Student: The target is an alkyl hydroperoxide reductase/thiol-specific antioxidant/Mal allergen protein from Bacillota.

Target sequence: MTTRTGEQGIAPRKIPWDGPRSSLRNARPDSRHDPVPAEPGLLTRLREAWLRLRMPRPGQPAPSFNLPLAGTGDQHLRLEDLRGRPVVLLFFPFAFSPGCCNEIEAFTARYPDFARQRAEVVGISTDSPYALQAWAERYRVPFPLASDYNRRVIRRYGVAISRWGLEQFADRAVFVLDEHGRVHWTWRAPDLGYLPDPAQVLAHLPRPEA

Starting minibinder: MDEEFLKNARKFYKFFLAFVKALKKKIKNKKERKKIFKEVFSVLYEDFIEDYDEPLSDEAEEVLKKMYKKLLKELD

Co-folded model of the target and the binder:
């Protein structure tokens, strides 16, 4: 078992004086006792707006990550290990949900085309590695699925959203990276009812160097 | 000082300056708008510093402290 100790094992963070820490740390986060809202409130919308501004744009380096892969072992995938090939990052909300099952089936069906272009495909969600393993087995997914269970990567990529009382899971988004790990193309669903089209993603793979 | 940190801090400030200006127009009660800002800032501050090793350098922390005070003063 490996914890993310890049934070140096230091629990407390320095925060502004007499400011926001007191409202979050001194009072319990759930001090409000009203029912959970059906629609996102102001704070949630502002957090998503800020996170969306962090989305890497074409030409920028993709944020790094080191994520556990679907499975029961301690295998991890580091973005840096994918240098030398185009990379397709597929962010999606939840394994086994109907929309995500349709999405994963579509990309699985087109995977030979991605492989012909020497592109790596990686699916990313906040599901546990065990849930992703079961999903990958059931749908015979031919590419790795990585678990952002701790939600750091979805925030770093600016694709974290909260809906239906579920906080901080991945929106539907695609990042195509070139062989150097720079963002080449992005797609983000206008809402969760839209699925990425594998043909469109294939059309935006970077062209081979001359 | 880390140039990437400063770049991101300026983006964070710019986002909040727009929010604070909108908040000032919509909510005339000074105490109320400051309370809302403090709540929003505390959450987004945690998101912002999550990408950096702890503890932040004294210089980085001072940049964020000045930003917070400046935004809060804008709500006067």
């Amino acid at each position: 078992m490996t914890t993310r100790t890049g934070e140096q094992g230091i629990a407390p963070r320095k925060i502004p004086w007499d400011g926001p820490r007191s409202s979050l740390r001194n009072a319990r986060p759930d001090s409000r006792h009203d029912p959970v809202p059906a629609e996102p409130g102001l704070l949630t919308r502002l957090r998503e707006a800020w996170l969306r501004l962090r989305m890497p744009r074409p030409g920028q380096p993709a944020p790094s990550f080191n994520l556990p892969l679907a499975g029961t072992g301690d295998q991890h995938l580091r973005l840096e290990d994918l240098r030398g090939r185009p990379v397709v990052l597929l962010f999606f909300p939840f394994a086994f949900s109907p929309g995500c099952c349709n999405e994963i089936e579509a990309f699985t069906a087109r995977y030979p085309d991605f492989a012909r272009q020497r592109a790596e495909v990686v699916g990313i969600s906040t599901d546990s590695p065990y849930a992703l393993q079961a999903w990958a087995e059931r749908y015979r997914v031919p590419f790795p699925l990585a678990s952002d269970y701790n939600r750091r990567v979805i925030r770093r990529y600016g694709v974290a959203i909260s809906r239906w009382g579920l906080e901080q899971f991945a929106d539907r988004a695609v990042f195509v990276l070139d062989e150097h790990g720079r963002v080449h193309w992005t797609w983000r669903a206008p809402d969760l009812g839209y699925l990425p089209d594998p043909a469109q993603v294939l059309a935006h793979l970077p062209r081979p160097e001359a | 000082m880390d140039e990437e940190f400063l770049k991101n801090a300026r983006k964070f400030y710019k986002f909040f300056l727009a929010f604070v200006k909108a908040l000032k127009k919509k909510i005339k009660n000074k105490k109320e708008r400051k309370k809302i800002f403090k709540e929003v800032f505390s959450v987004l501050y945690e998101d912002f510093i999550e990408d950096y090793d702890e503890p932040l350098s004294d210089e980085a922390e001072e940049v964020l402290k000045k930003m917070y005070k400046k935004l809060l003063k804008e709500l006067d």

Tutor: Every structure and binding outcome here is a computed prediction, not a measurement.

Student: What does K38Y+E50W+D51E+Y68L do? In the binder's second helix, Glu50 forms salt bridges with target Arg152 and Arg155, and Asp51 with Arg54 and Arg156. Lys38 and Tyr68 have no lasting contacts.

Tutor: Predicted binding is weaker, so the starting design remains the parent. The binder shifts, Trp50 lies against Arg152, and Glu51 keeps its bridge to Arg54 but loses the one to Arg156. Lost charge pairing may matter, though no substitution is isolated.

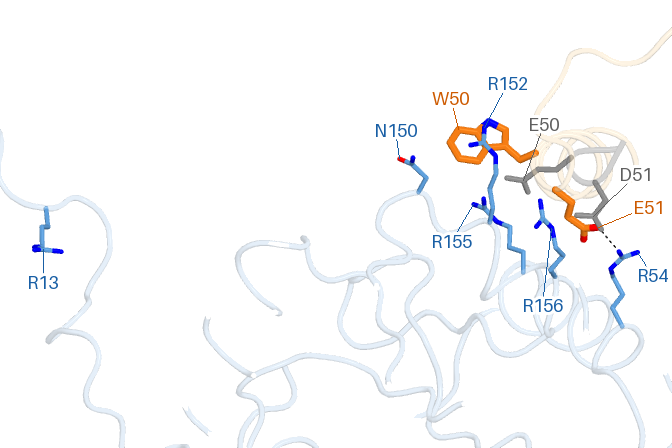
E50W and D51E near target Arg54, Arg152, Arg155 and Arg156, with old side chains gray, new ones orange and target residues blue. The close-ups each come from a single predicted structure, whose polar contacts are dashed; the description keeps to bonds found in a majority of the models.

Student: And F41Y? Phe41, in the same helix, has no regular target partner.

Tutor: Computed binding is about the same, and the parent stays. The binder moves, but the added hydroxyl finds no partner either.

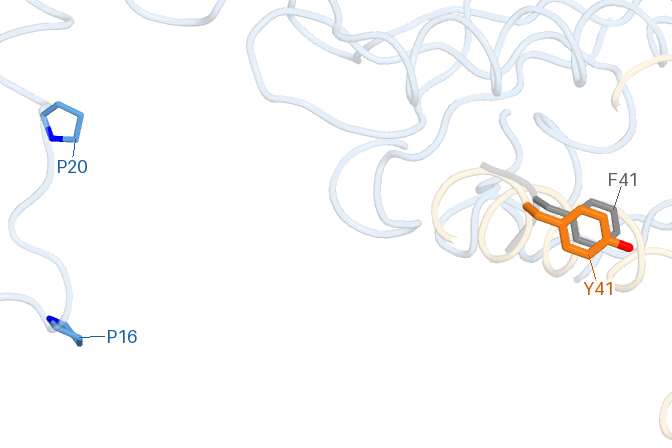
F41Y with target Pro16 and Pro20.

Student: What about F12L+Y45L+E61N+Y68F? Phe12, in the first helix, rests on target Trp50, and Glu61, in the third, on Trp17. Neither tyrosine engages the target.

Tutor: That is a large predicted loss. The binder repositions and Asn61 leaves Trp17. Leu12 still meets Trp50, perhaps less snugly than a ring does, but the other substitutions could contribute.

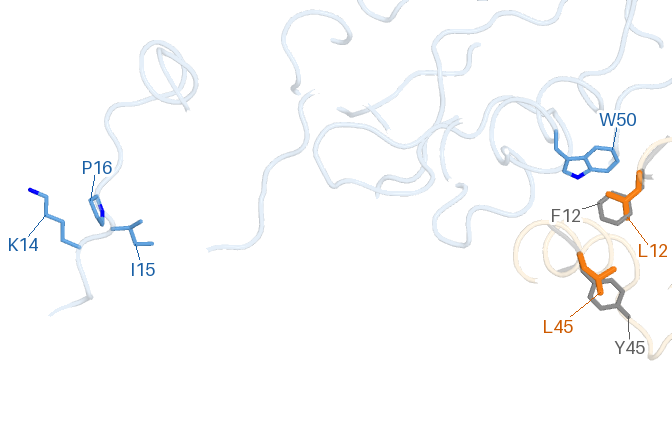
F12L and Y45L with target Lys14, Ile15, Pro16 and Trp50.

Student: How does E39G fare? Glu39, in the second helix, only grazes target Leu43.

Tutor: Predicted binding hardly changes, so it is not kept. Glycine loses that contact, suggesting the glutamate adds little.

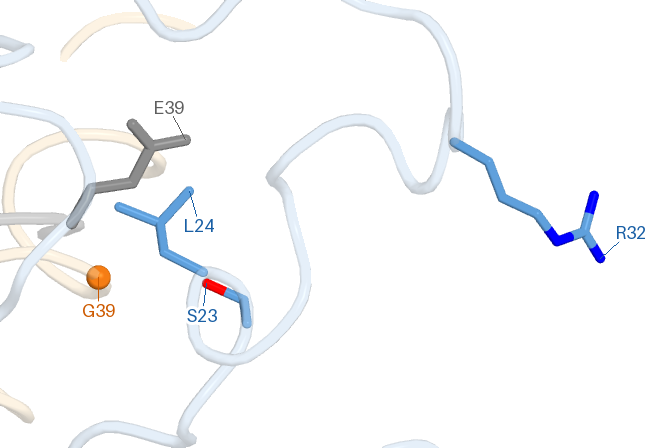
E39G with target Ser23, Leu24 and Arg32.

Student: And E39K+V40A+I49A+Y52F? Beside Glu39, Val40 sits against target Leu43 and Leu46. Ile49 and the loop residue Tyr52 make no consistent contact.

Tutor: This mutant is predicted to bind better and becomes the parent. In a shifted arrangement, Lys39 lies along Leu43, Ala40 just brushes both leucines, and Phe52 grazes Arg156. Binder Leu44 reaches target Leu46, and Asp53 replaces Asp51 as the partner of target Arg156. The smaller alanine may let the helix reseat, but no single substitution can take the credit.

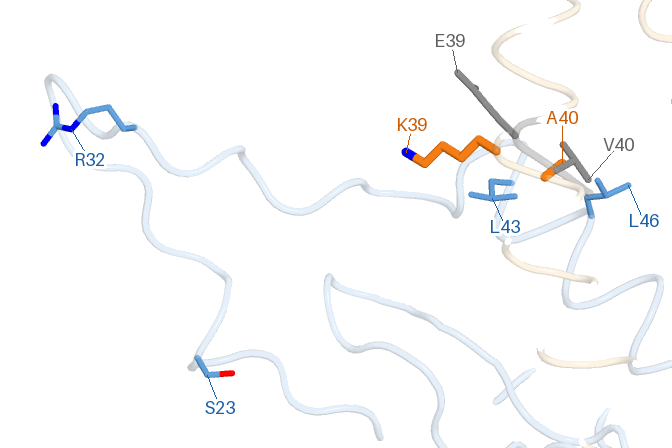
E39K and V40A with target Ser23, Arg32, Leu43 and Leu46.

Student: What about F12E, at the ring resting on target Trp50?

Tutor: Computed binding goes down sharply, and no reliable placement of the binder emerges. A charged carboxylate is probably a poor cover for tryptophan's broad, nonpolar face.

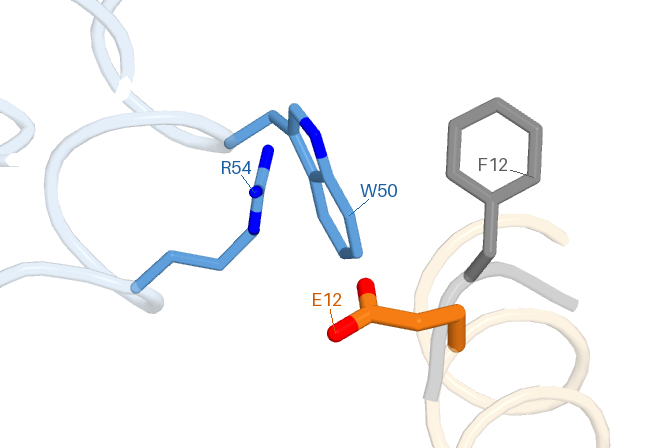
F12E, overlaid on the parent's pose, with target Trp50 and Arg54.

Student: And F15V? Phe15, in the first helix, contacts target Leu46, Ala49, Trp50 and Leu53.

Tutor: Predicted binding is much weaker, with the complex again uncertain. Valine is hydrophobic but probably too short to span this patch, and its branched shape also suits helices less well.

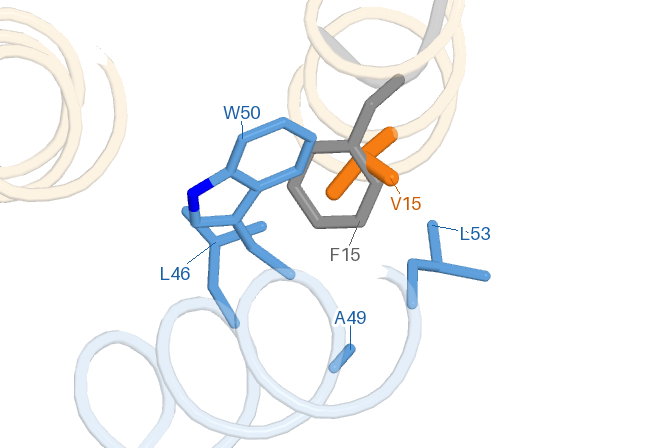
F15V with target Leu46, Ala49, Trp50 and Leu53.

Student: What does L44F do? Leu44, in the second helix, nestles among target Leu46, Arg47 and Trp50.

Tutor: It brings a large predicted loss and leaves the binding arrangement unresolved. A rigid ring may not fit the space that leucine fills.

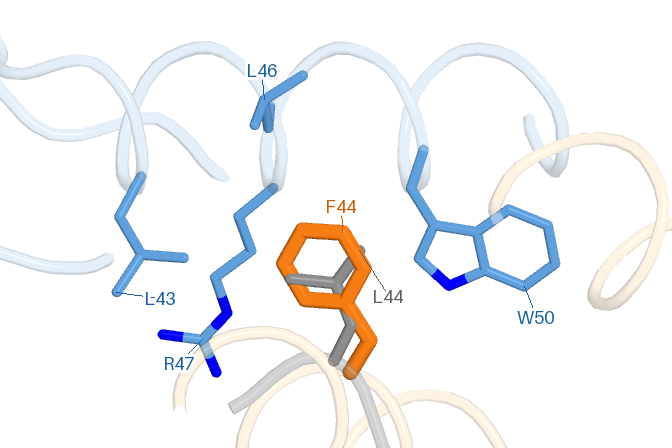
L44F with target Leu43, Leu46, Arg47 and Trp50.

Student: And D51W? Asp51 now leans on target Arg54 and forms a salt bridge with it.

Tutor: Computed binding holds roughly level, and the parent stays. Trp51 lies against Arg54 and Arg156, while binder Glu50 loses its bridge to Arg155. The charge at position 51 seems dispensable.

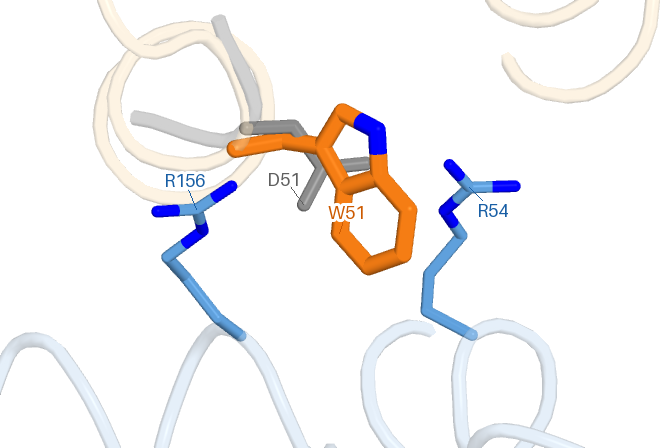
D51W with target Arg54 and Arg156.

Student: What about N8R+F15W+F16A+E50Q? In the first helix, Asn8 grazes target Trp50, Phe15 covers the hydrophobic patch and Phe16 brushes Leu46. Glu50 pairs with target Arg152 and Arg155.

Tutor: The mutant is predicted to bind far worse, with no trustworthy structure for the complex. Tryptophan may crowd the patch, and the charge changes suit an arginine-rich surface poorly, but these effects cannot be separated.

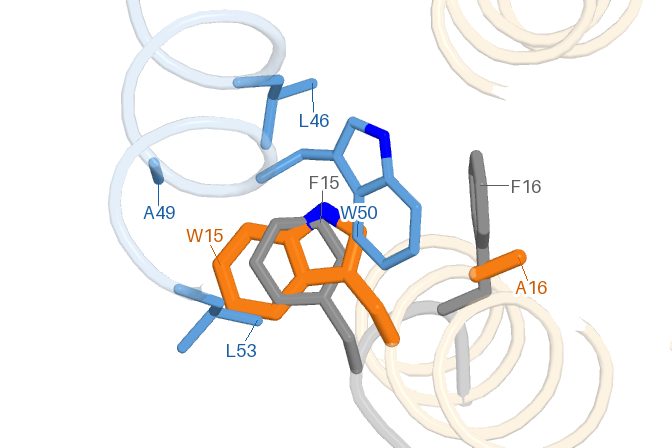
F15W and F16A with target Leu46, Ala49, Trp50 and Leu53.

Student: And F52R? The loop's Phe52 lightly contacts target Arg156.

Tutor: Predicted binding is weaker. Arg52 finds no stable partner, and binder Glu50 loses its packing and salt bridge with target Arg152. Repulsion from the target's arginines is a plausible cause.

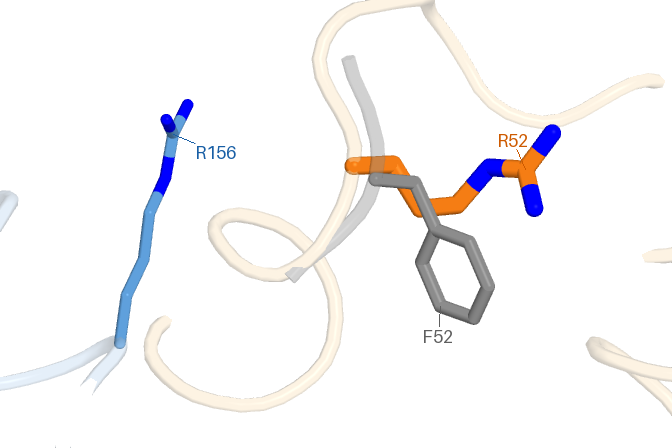
F52R with target Arg156.

Student: How about F19L? Phe19, in the first helix, rests against target Leu42 and Leu46.

Tutor: There is no clear predicted change, so it is not adopted. Leu19 keeps only Leu46, and binder Glu50 loses its packing against Arg152 and its bridge to Arg155. A smaller hydrophobic group apparently suffices at position 19.

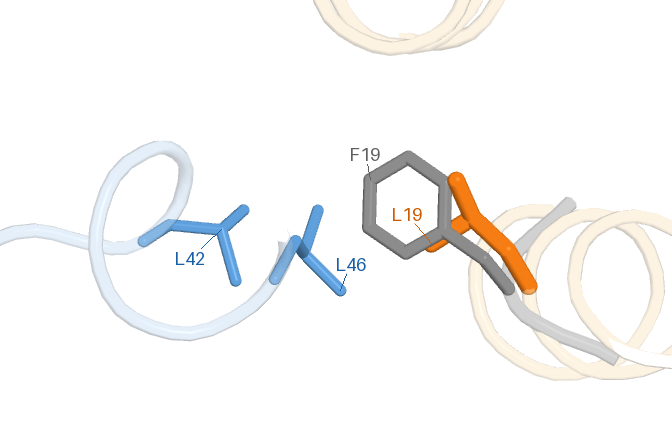
F19L with target Leu42 and Leu46.

Student: What does L44W do, at the leucine among target Leu46, Arg47 and Trp50?

Tutor: Computed binding falls steeply. Trp44 retains only Trp50, which binder Phe16 and Val43 now also meet. As with phenylalanine, the ring is probably too bulky, and the surrounding packing rearranges.

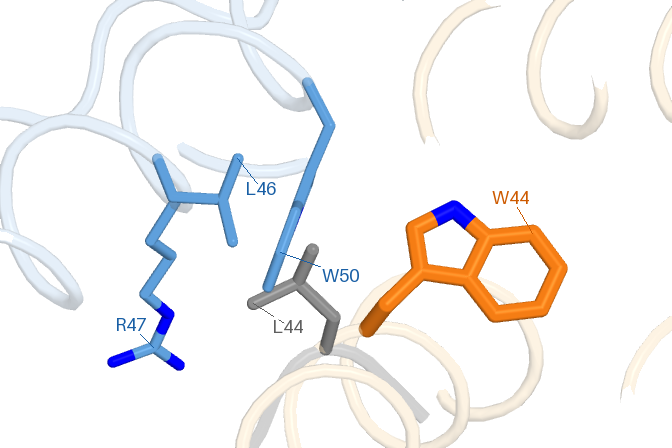
L44W with target Leu46, Arg47 and Trp50.

Student: And D51G, removing the side chain that pairs with target Arg54?

Tutor: Predicted binding is stronger, making this the new parent. Gly51 only skims Arg54 and Arg156. However, binder Glu46 gains a hydrogen bond involving the backbone with target Arg155, Glu50 switches its bridge from Arg155 to Arg156, and Asp53 hydrogen-bonds to target Ser64. Glycine's flexibility at the helix end may help these neighbors settle, in a way that aspartate and tryptophan do not.

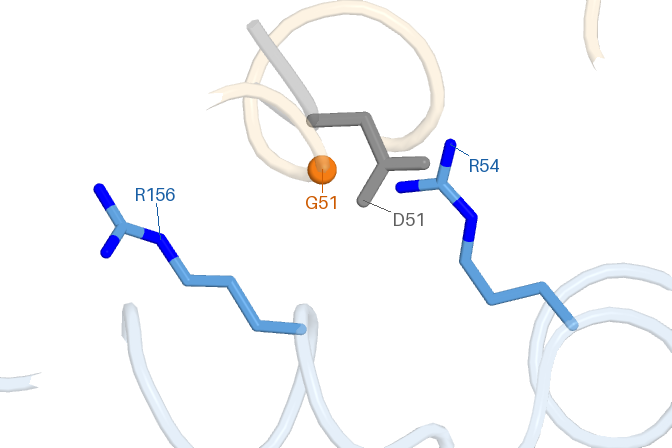
D51G with target Arg54 and Arg156.

Student: What about F12M+D47E+F48Y+F52E? Phe12 and Phe48 contact target Trp50, and Phe52 grazes Arg54 and Arg156. Asp47, in the second helix, bridges target Arg47 and Arg155, touches Leu51 and has a backbone hydrogen bond with Arg54.

Tutor: The predicted loss is large. Met12 and Tyr48 still meet Trp50, Glu47 keeps its bridges but loses the hydrogen bond, and Glu52 pairs with Arg54. Binder Lys11, Val43 and Glu46 also lose contacts. The fit may be looser despite the new charge pair, though the responsible substitution is unclear.

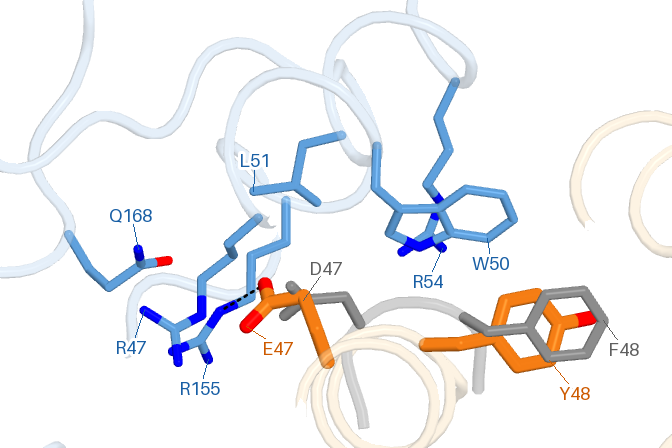
D47E and F48Y with target Arg47, Trp50, Leu51, Arg54 and Arg155.

Student: And F19I+L44M+D47S+E50A? Phe19 and Leu44 both touch target Leu46, while Asp47 bridges Arg47 and Arg155, and Glu50 bridges Arg156.

Tutor: Predicted binding is far weaker. Ile19 and Met44 preserve the old contacts, but Ser47 and Ala50 cannot form salt bridges, and the hydrogen bonds from binder Glu46 and Asp53 disappear. Removing both acids is the likeliest explanation, although it is not isolated.

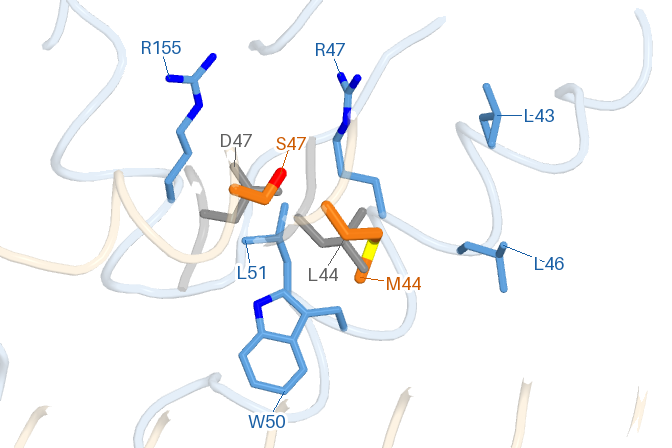
L44M and D47S with target Leu46, Arg47, Trp50, Leu51 and Arg155.

Student: How does N8Q fare? Asn8 brushes target Trp50 and Arg54.

Tutor: Computed binding is essentially unchanged, and the parent stays. The longer amide makes the same light contacts, so it seems to add little.

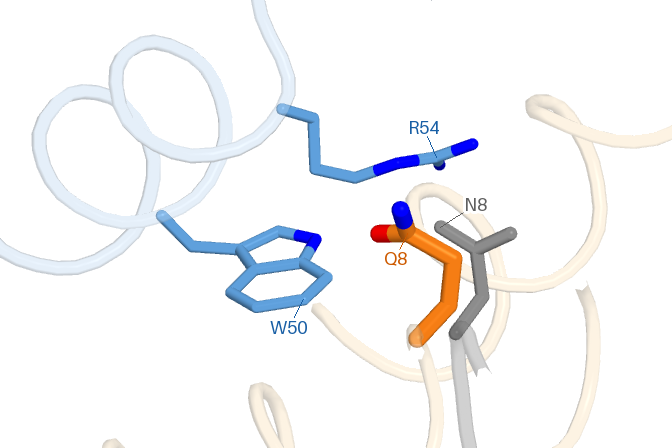
N8Q with target Trp50 and Arg54.

Student: And D47A, at the aspartate bridging target Arg47 and Arg155?

Tutor: It is predicted to bind worse. Ala47 still touches Arg47 but loses the salt bridges, and binder Lys39, Leu44 and Glu46 lose contacts too. Glu50 picks up Arg155, apparently without compensating. The carboxylate probably helps hold the helix in place.

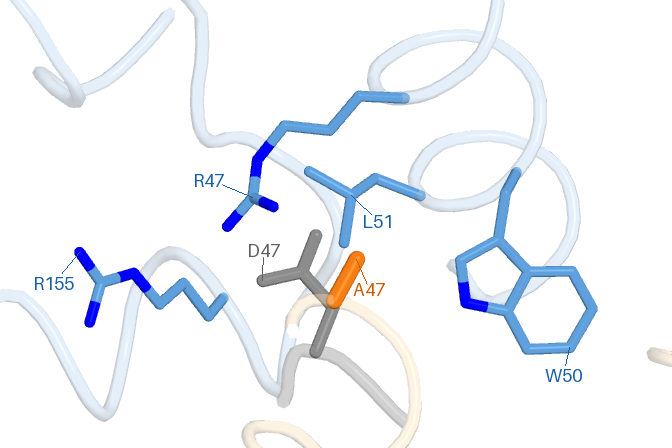
D47A with target Arg47, Trp50, Leu51 and Arg155.

Student: Which design comes out best overall?

Tutor: The one carrying E39K+V40A+I49A+Y52F+D51G. Its predicted binding is far stronger than the starting design's, and its interface is modelled with confidence.

Final sequence: MDEEFLKNARKFYKFFLAFVKALKKKIKNKKERKKIFKKAFSVLYEDFAEGFDEPLSDEAEEVLKKMYKKLLKELD

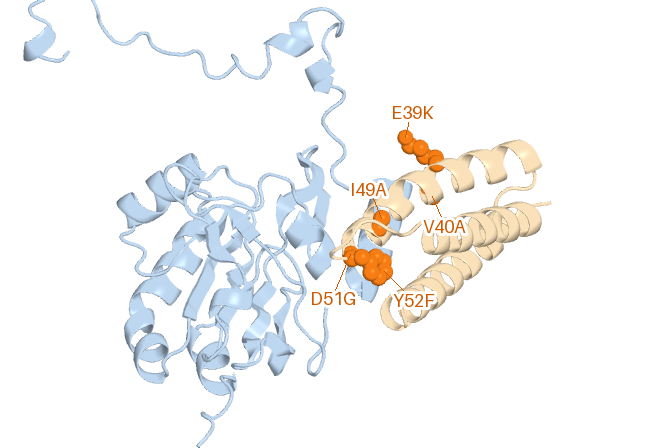
The final complex, with the target pale blue, the binder pale orange and side chains that differ from the start as orange spheres.

Student: So what does this target want from a binder?

Tutor: The predictions favor a close hydrophobic fit along the target helix bearing Leu43, Leu46, Trp50 and Leu53. In the binder, that means phenylalanine at 12 and 15 and leucine at 44, supported by Lys11, Lys39, Val43 and Phe48. Position 19 accepts phenylalanine or leucine.

They also favor acids facing the target's arginines: Asp47 for Arg47 and Arg155, and Glu50 and Asp53 for Arg156. Only Asp47 has support from a single substitution. Not every salt bridge helps, since glycine is predicted to beat aspartate at 51.

The changes they disfavor are a negative charge at 12, a short side chain at 15, aromatic bulk at 44, loss of the acid at 47 and a positive charge at 52.